The starting design is a nanobody that rests all three of its CDR loops against an archaeal nucleotidyltransferase domain protein, covering the target's first helix and a nearby strand and loop. Nothing here is measured: both the structures and the effects on binding come from a model.

Target sequence: MFVVAVAYVKTIAQFKDRLVKEFEDWIESIVLYGSVAKNKTHRNSDIDILLVTRDNDKRLYDKISKIRTKIDLENNTLTSLVHMSSEELERYIKLGSPFVKSVAEEGVILYDSGIFKKFRESLVIKG

Starting nanobody: QVQLVESGGGLVQAGGSLRLSCAASGSNFILYLMGWYRQAPGKQREVVATSLLPGFIDYADSVKGRFTISRDNDKNTVDLQMNNLKPEDTADYYCRARDYSDAEREYDYWGQGTQVTVSS

Here is the predicted structure of the unmutated complex.
Amino acid sequence: MFVVAVAYVKTIAQFKDRLVKEFEDWIESIVLYGSVAKNKTHRNSDIDILLVTRDNDKRLYDKISKIRTKIDLENNTLTSLVHMSSEELERYIKLGSPFVKSVAEEGVILYDSGIFKKFRESLVIKG
Amino acid sequence: QVQLVESGGGLVQAGGSLRLSCAASGSNFILYLMGWYRQAPGKQREVVATSLLPGFIDYADSVKGRFTISRDNDKNTVDLQMNNLKPEDTADYYCRARDYSDAEREYDYWGQGTQVTVSS
């Protein structure tokens, strides 16, 4: 019974593909988290994505937000996008953010320059 | 373009085990619908197991409890562990990947297959 999962994967795959193709130099990491990442989806579950970027360029973020909305409309999905810069990610890691820790432990990395993998590895090491 | 290469087929006695592996090229592996299919002589190709994202796994009734599909997203591989093999599992086994990333086309990729023979 994959009908619901296929709809979510269409949105996720199309969104990731567009972002990497058009914004690769700006994007550091794209991570799927929440119920879809944990195979706990219900009808009307959100697709939860953490987007980590080099900086907080609002113009580039607005373009990405429009892409999200278009793909969601086409596939009848709802994507919740949480955005932070790599500097903000590093700060939240140092502060011990429960959210960032949860995403690192349970999330599915869709694209990464290396920054998120390094963080995930530091959690596993100890231990 | 995605290329799929199967390995691990061979001859095994009934009750034995084999592990098939499929190596995939391509940057979107984690989002592919991956599957193992099989075709016995004179029969239509049938689904054996599929995997989509962590935890979305499905099996044909005839293999439930005996076969396990798993994927390694770091190595871009999908494996099929086949335990308690029976003569009726004799078939050519094929790896399949379906890529949903293009809004207008769904791309479907097949490996060339690996043969499994289960002797009584």

Numbering runs sequentially along each chain, not by an antibody scheme. In the binder's CDR1, Asn28 hydrogen-bonds to target Lys16, while Ile30 and Leu31 cover a hydrophobic patch. CDR2 gathers around target Phe2 and reaches target Asn39. In CDR3, Tyr100 lies on the helix and Glu106 forms a salt bridge with target Lys10. Each trial edits the best binder so far, called the parent.

What happens with N28W, I30W and F56L together? Binder Asn28 bonds to target Lys16, Ile30 touches target Val108, and Phe56 meets target Phe2, Ala5 and Asn39. The variant comes out far behind in the prediction, with no reliable placement on the target. The tryptophans may be too bulky, but no single edit can be blamed.

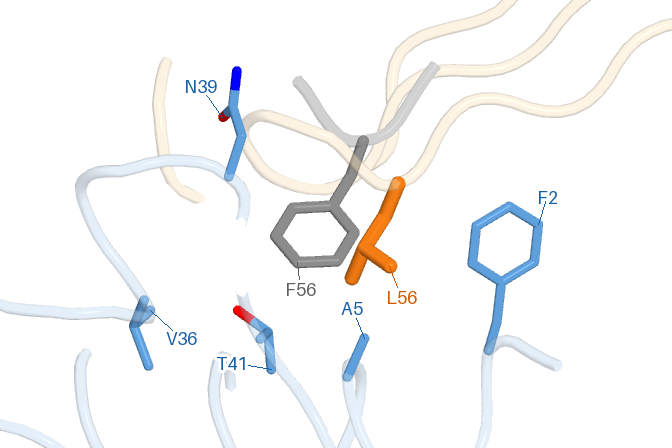
F56L beside target Phe2, Ala5 and Asn39, with the old side chain gray, the new one orange and target residues blue. Each close-up shows one of several predicted models, with close polar atoms joined by dashes; the text counts only contacts that most of the models share.

How do P54T and D58N fare, where binder Pro54 rests on target Val108 and Asp58 on target Phe2? The modelled interaction gets stronger, and both edits enter the parent. Thr54 now hydrogen-bonds to target Asn39, while Asn58 stays against target Phe2. Threonine offers hydrogen-bond donors that proline lacks, and removing a charge beside an aromatic ring may also help.

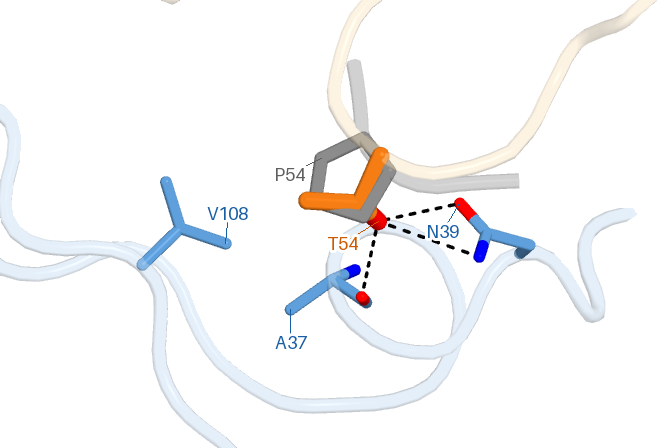
P54T with target Ala37, Asn39 and Val108.

What do L31I and S101T do? Binder Leu31 nestles against target Ile12, Ala13 and Leu110, and Ser101 now meets target Ala13 and Asp17. By the model, this variant is far less likely to bind, and its position is uncertain. Both edits add a branch next to the backbone, which may fit poorly against the helix.

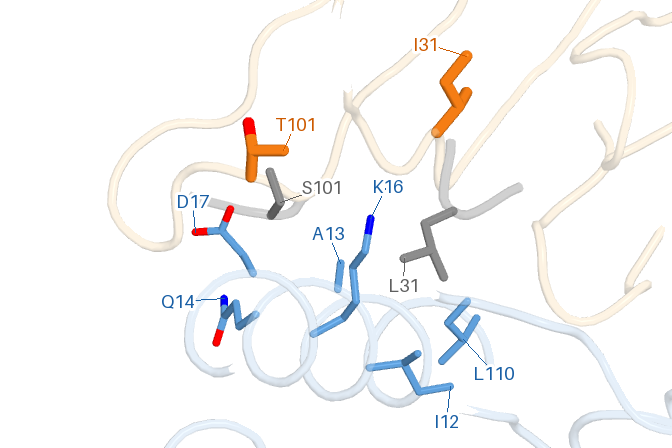
L31I and S101T laid onto the parent's pose, near target Ile12, Ala13, Asp17 and Leu110.

What follows from T54A, G55R and A103P? Binder Thr54 and the Gly55 backbone both hydrogen-bond to target Asn39, while Ala103 grazes target Gln14. The modelled interaction gets much weaker, and no dependable complex emerges. Disturbing those bonds is one plausible cause, though proline could also distort CDR3.

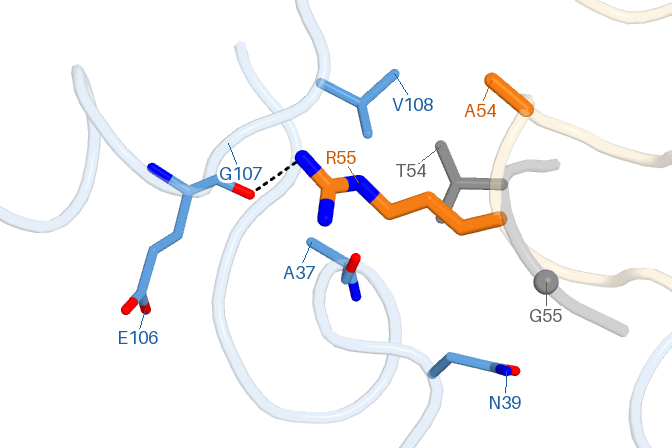
G55R and T54A with target Ala37, Asn39 and Val108.

How does the binder respond to T50W, F56I and Y100D? Its Thr50 brushes target Phe2, Phe56 lies on target Ala5, Asn39 and Thr41, and Tyr100 covers target Val6 and Lys10. The prediction puts this variant far behind, without a settled pose. Aspartate might attract the lysine, but losing both aromatic rings, or crowding in tryptophan, could outweigh that.

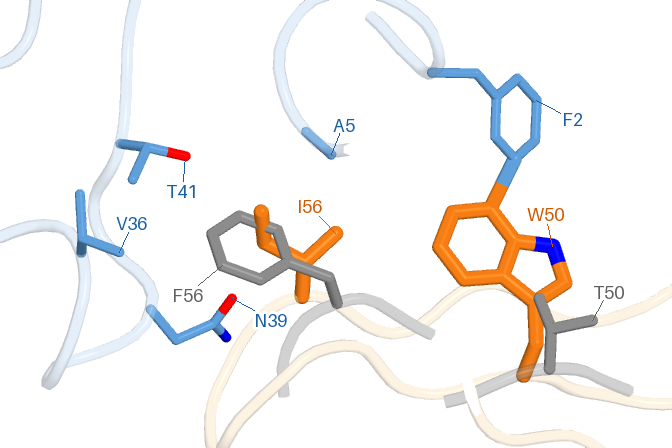
F56I and T50W with target Phe2, Ala5, Asn39 and Thr41.

What about L33F, Y100L and S101L? Binder Leu33 touches target Phe2, Tyr100 meets target Val6 and Lys10, and Ser101 meets target Ala13 and Asp17. Binding becomes far less likely by the model, which cannot place the variant firmly. All the replacements are hydrophobic, suggesting that greasiness alone does not make a fit.

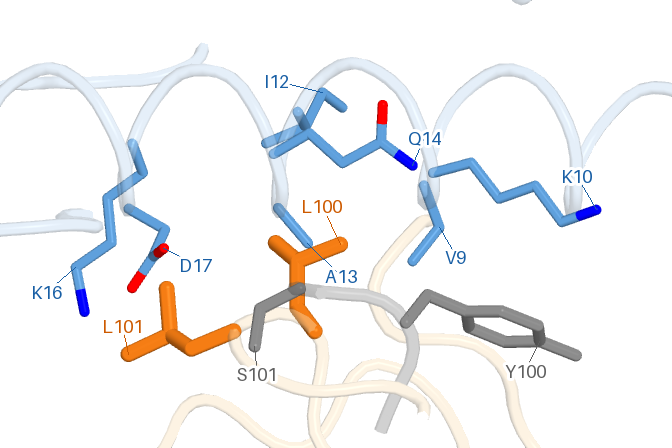
Y100L and S101L laid onto the parent's pose, near target Lys10, Ala13 and Asp17.

What does G55A do alone, at a binder glycine whose backbone bonds to target Asn39? The modelled interaction gets much weaker, leaving no trustworthy contacts. Here the responsible edit is isolated, and it adds just a methyl group. Glycine probably permits a backbone shape or close approach that a side chain hinders.

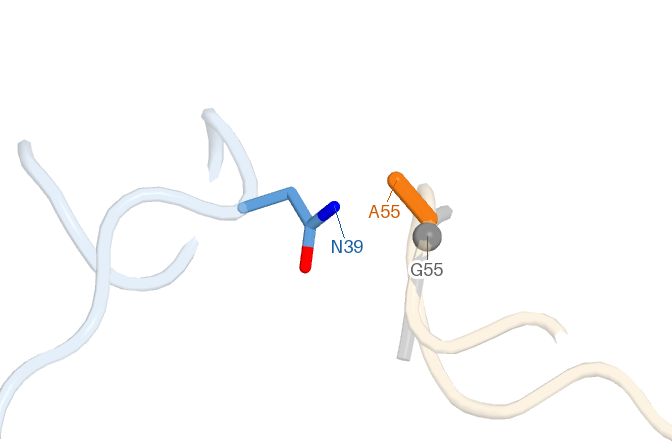
G55A beside target Asn39.

Where do N28W and S101L lead? Binder Asn28 hydrogen-bonds to target Lys16, and Ser101 sits against target Ala13 and Asp17. The pair falls far behind in the prediction, with the binding arrangement unresolved. Both edits put large hydrophobic groups next to charged target residues, where small polar ones may be easier to accommodate.

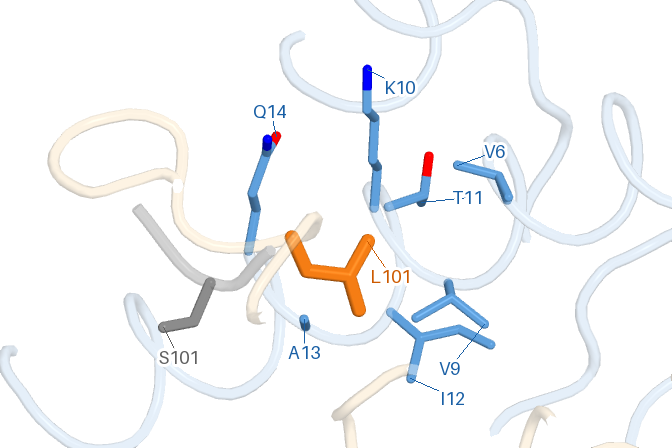
S101L laid onto the parent's pose, near target Val9, Lys10 and Ala13.

How do I30L, T54G and Y100F compare with the parent? Binder Ile30 touches target Val108, Thr54 bonds to target Asn39, and Tyr100 lies over target Val6 and Lys10. The variant is far less likely to bind, by the model, and has no convincing pose. These are chemically modest edits, and the contacts do not explain so large a drop.

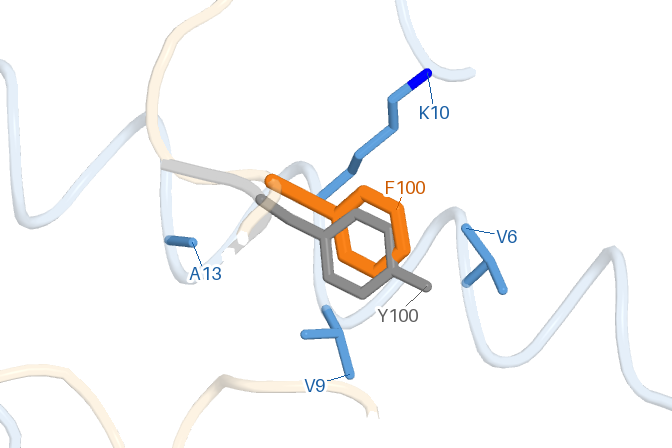
Y100F with target Val6, Val9, Lys10 and Ala13.

What comes of L31F, T54I and G55Q? Binder Leu31 contacts target Ile12, Ala13 and Leu110, while Thr54 and Gly55 bond to target Asn39. The modelled interaction weakens sharply, and the placement becomes unreliable. Given G55A, losing the glycine may be enough, although the other enlargements could contribute.

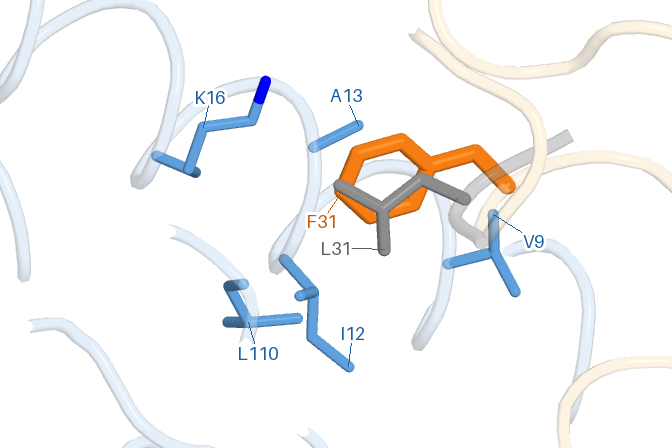
L31F with target Ile12, Ala13 and Leu110.

What is the effect of L31Y, F56S and Y100R? Binder Leu31 occupies the patch around target Ile12, Phe56 spans target Ala5, Asn39 and Thr41, and Tyr100 meets target Val6 and Lys10. This combination lands far behind in the prediction, with no clear docking position. Serine gives up a broad ring, tyrosine may crowd the patch, and arginine may repel target Lys10.

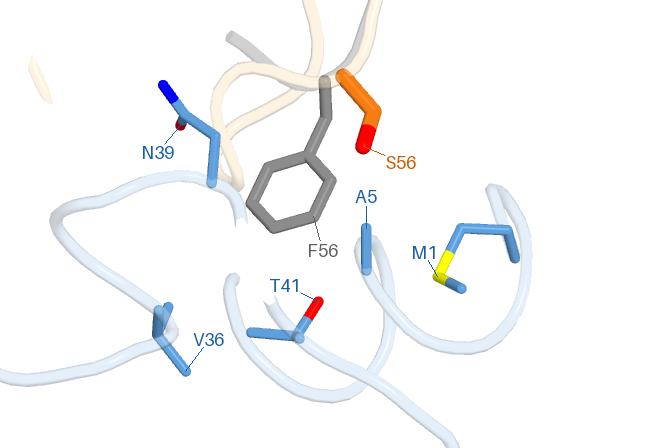
F56S laid onto the parent's pose, near target Ala5, Asn39 and Thr41.

What if Y100R is paired with L31V? Again binder Tyr100 starts on target Val6 and Lys10, and Leu31 on target Ile12, Ala13 and Leu110. The model makes binding far less likely. The nanobody adopts a different pose, in which Val31 has no lasting contact and Arg100 sits near the similarly charged target Lys21. Lost hydrophobic packing and charge repulsion may both play a part.

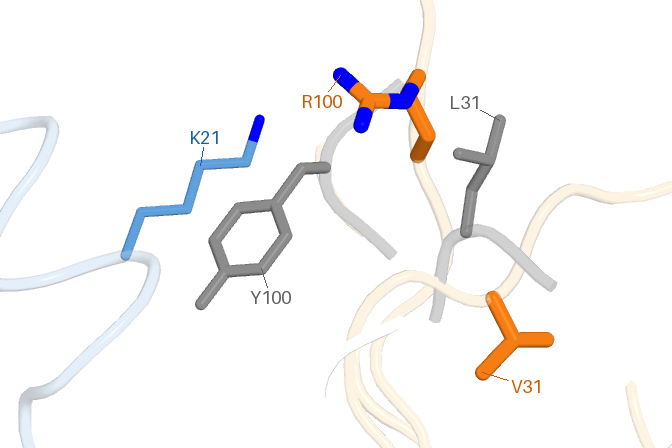
Y100R and L31V with target Lys21, the parent laid onto the new pose.

How do Y32Q, L33E and T54A turn out? Binder Tyr32 has no consistent partner, Leu33 rests on target Phe2, and Thr54 bonds to target Asn39. The prediction is about level, so the parent stays. Gln32 remains unengaged, Glu33 only skims target Phe2, and Ala54 grazes target Ala37. Neither the leucine's packing nor the threonine's bond appears essential.

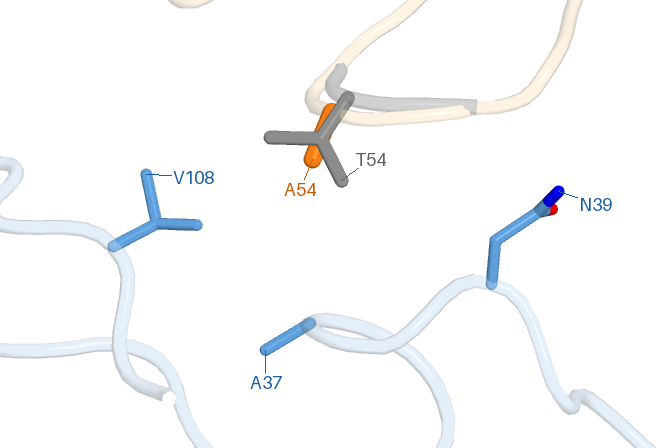
T54A with target Ala37, Asn39 and Val108.

What do T50M, T54G and Y107I bring? Binder Thr50 scarcely reaches target Phe2, Thr54 bonds to target Asn39, and Tyr107 makes no stable target contact. The variant comes out ahead in the prediction and becomes the parent. Met50 presses against target Phe2, Gly54 lightly touches target Val36 and Asn39, and Ile107 remains unengaged. Binder Leu52 gains contact with target Phe2, Phe56 trades target Asn39 for Met1, and Ser101 leaves target Ala13. Methionine's long, flexible side chain plausibly suits the aromatic ring, though the edits are not separated.

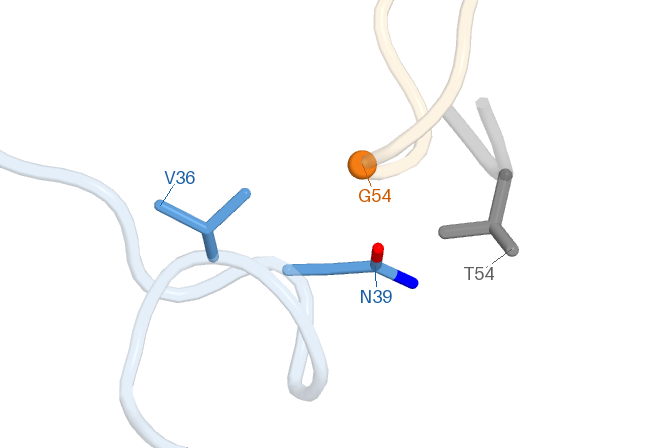
T54G with target Val36 and Asn39, the earlier binder laid onto the new pose.

How does this parent take I30F, L53K and S101E? Binder Ile30 touches target Val108, Leu53 skims target Val9, Ile12 and Leu32, and Ser101 meets target Asp17. The modelled interaction gets far weaker, with no secure pose. Lysine would face a hydrophobic patch and glutamate another acid, both plausible penalties, while phenylalanine may be too large.

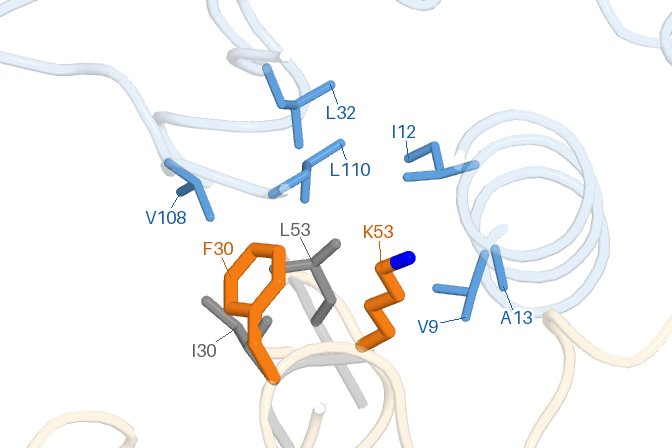
L53K and I30F laid onto the parent's pose, near target Val9, Ile12, Leu32 and Val108.

What results from G55R and I57T, where the binder's Gly55 backbone bonds to target Asn39 and Ile57 brushes target Phe2? By the model, the variant is less likely to bind. Arg55 lies against target Asn39 without that bond, which the Leu53 backbone now supplies, and Thr57 still just reaches target Phe2. A side chain can be accommodated at position 55 in this parent, but glycine still seems preferred.

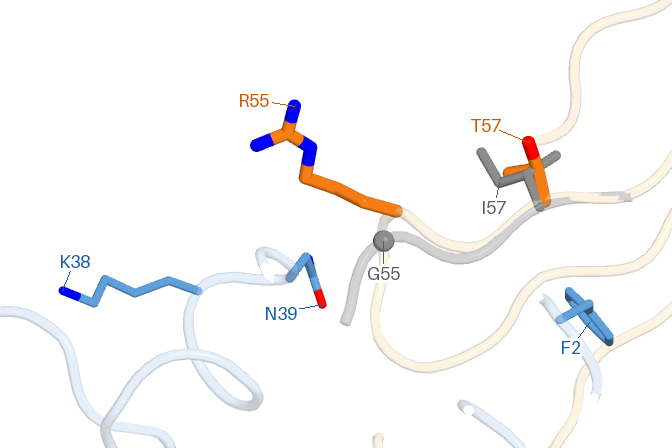
G55R and I57T with target Phe2, Lys38 and Asn39.

Which way do M50T and G54V move things? Binder Met50 sits against target Phe2, and Gly54 grazes target Val36 and Asn39. The pair comes out behind in the prediction. Thr50 has no steady partner, although Val54 meets target Asn39 and Ser101 regains target Ala13. This fits a useful role for methionine, but valine may also restrict the loop.

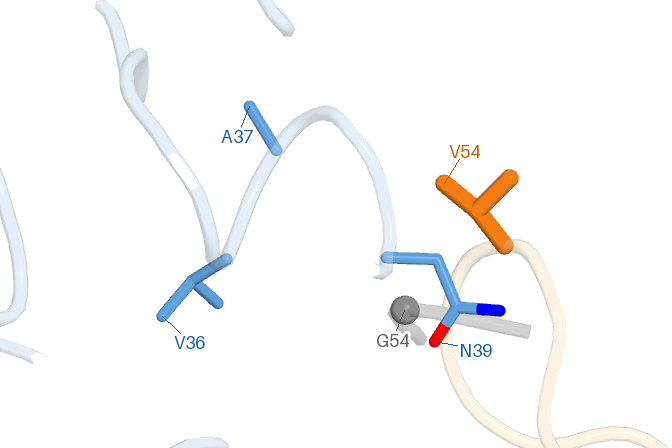
G54V with target Val36, Ala37 and Asn39.

What does L52A do alone, where binder Leu52 contacts target Phe2, Ala5, Val6 and Val9? The modelled interaction gets stronger, and the edit is kept. Ala52 retains only target Phe2, but its neighbours gain: Leu53 settles on target Ile12, Gly54 forms a backbone-to-backbone hydrogen bond with target Thr41, and Phe56 exchanges target Met1 for Val4. The smaller side chain probably lets the whole loop seat better, so a residue with many contacts can still be worth trimming.

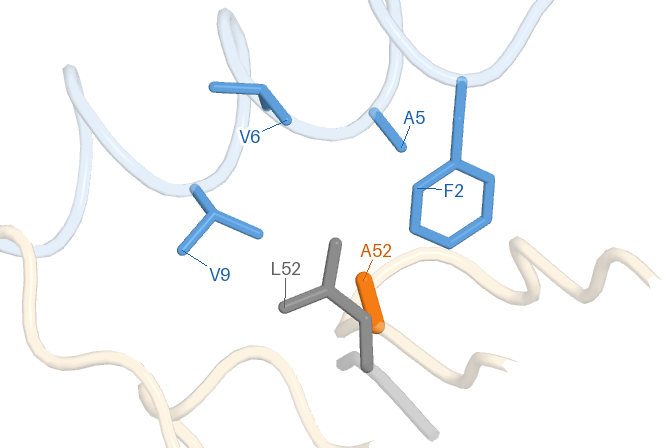
L52A with target Phe2, Ala5, Val6 and Val9.

This last variant is the best overall. It carries T50M, L52A, P54G, D58N and Y107I, and comes out far ahead of the start in the prediction, with a confidently modelled interface.

Final nanobody: QVQLVESGGGLVQAGGSLRLSCAASGSNFILYLMGWYRQAPGKQREVVAMSALGGFINYADSVKGRFTISRDNDKNTVDLQMNNLKPEDTADYYCRARDYSDAEREIDYWGQGTQVTVSS

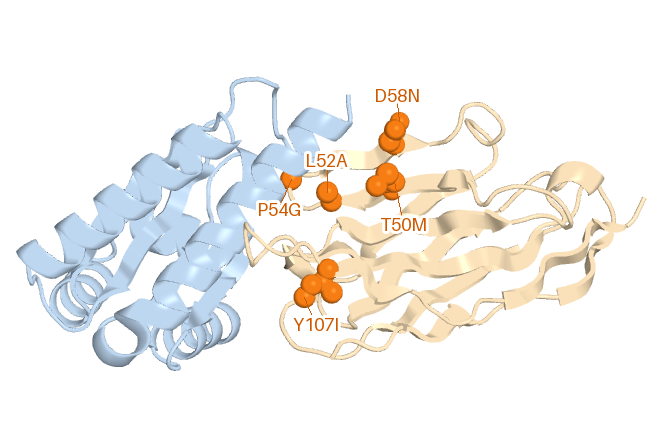
The final complex, with the target pale blue, the binder pale orange and side chains that differ from the start shown as orange spheres.

The predictions favor a binder that surrounds target Phe2 with uncharged side chains, here Leu33, Met50, Ala52, Phe56 and Asn58. They also favor small residues in CDR2: alanine at 52, and glycines at 54 and 55 whose backbones bond to target Thr41 and Asn39. Single edits support Ala52 and Gly55, while the other preferences rest on combined edits and modelled contacts.

Elsewhere, the favored binder keeps aliphatic Ile30, Leu31 and Leu53 on the patch formed by target Ile12, Ala13, Leu32 and Val108, and aromatic Phe56 and Tyr100 along the first helix. Its small polar Asn28 and Ser101 meet target Lys16 and Asp17, and its acidic Glu106, never edited, pairs with target Lys10. The predictions argue against replacing binder Gly55, reshaping Leu31, removing the rings at 56 and 100, adding bulk at 28, 30 or 101, and placing charge at 53 or beside a like charge on the target.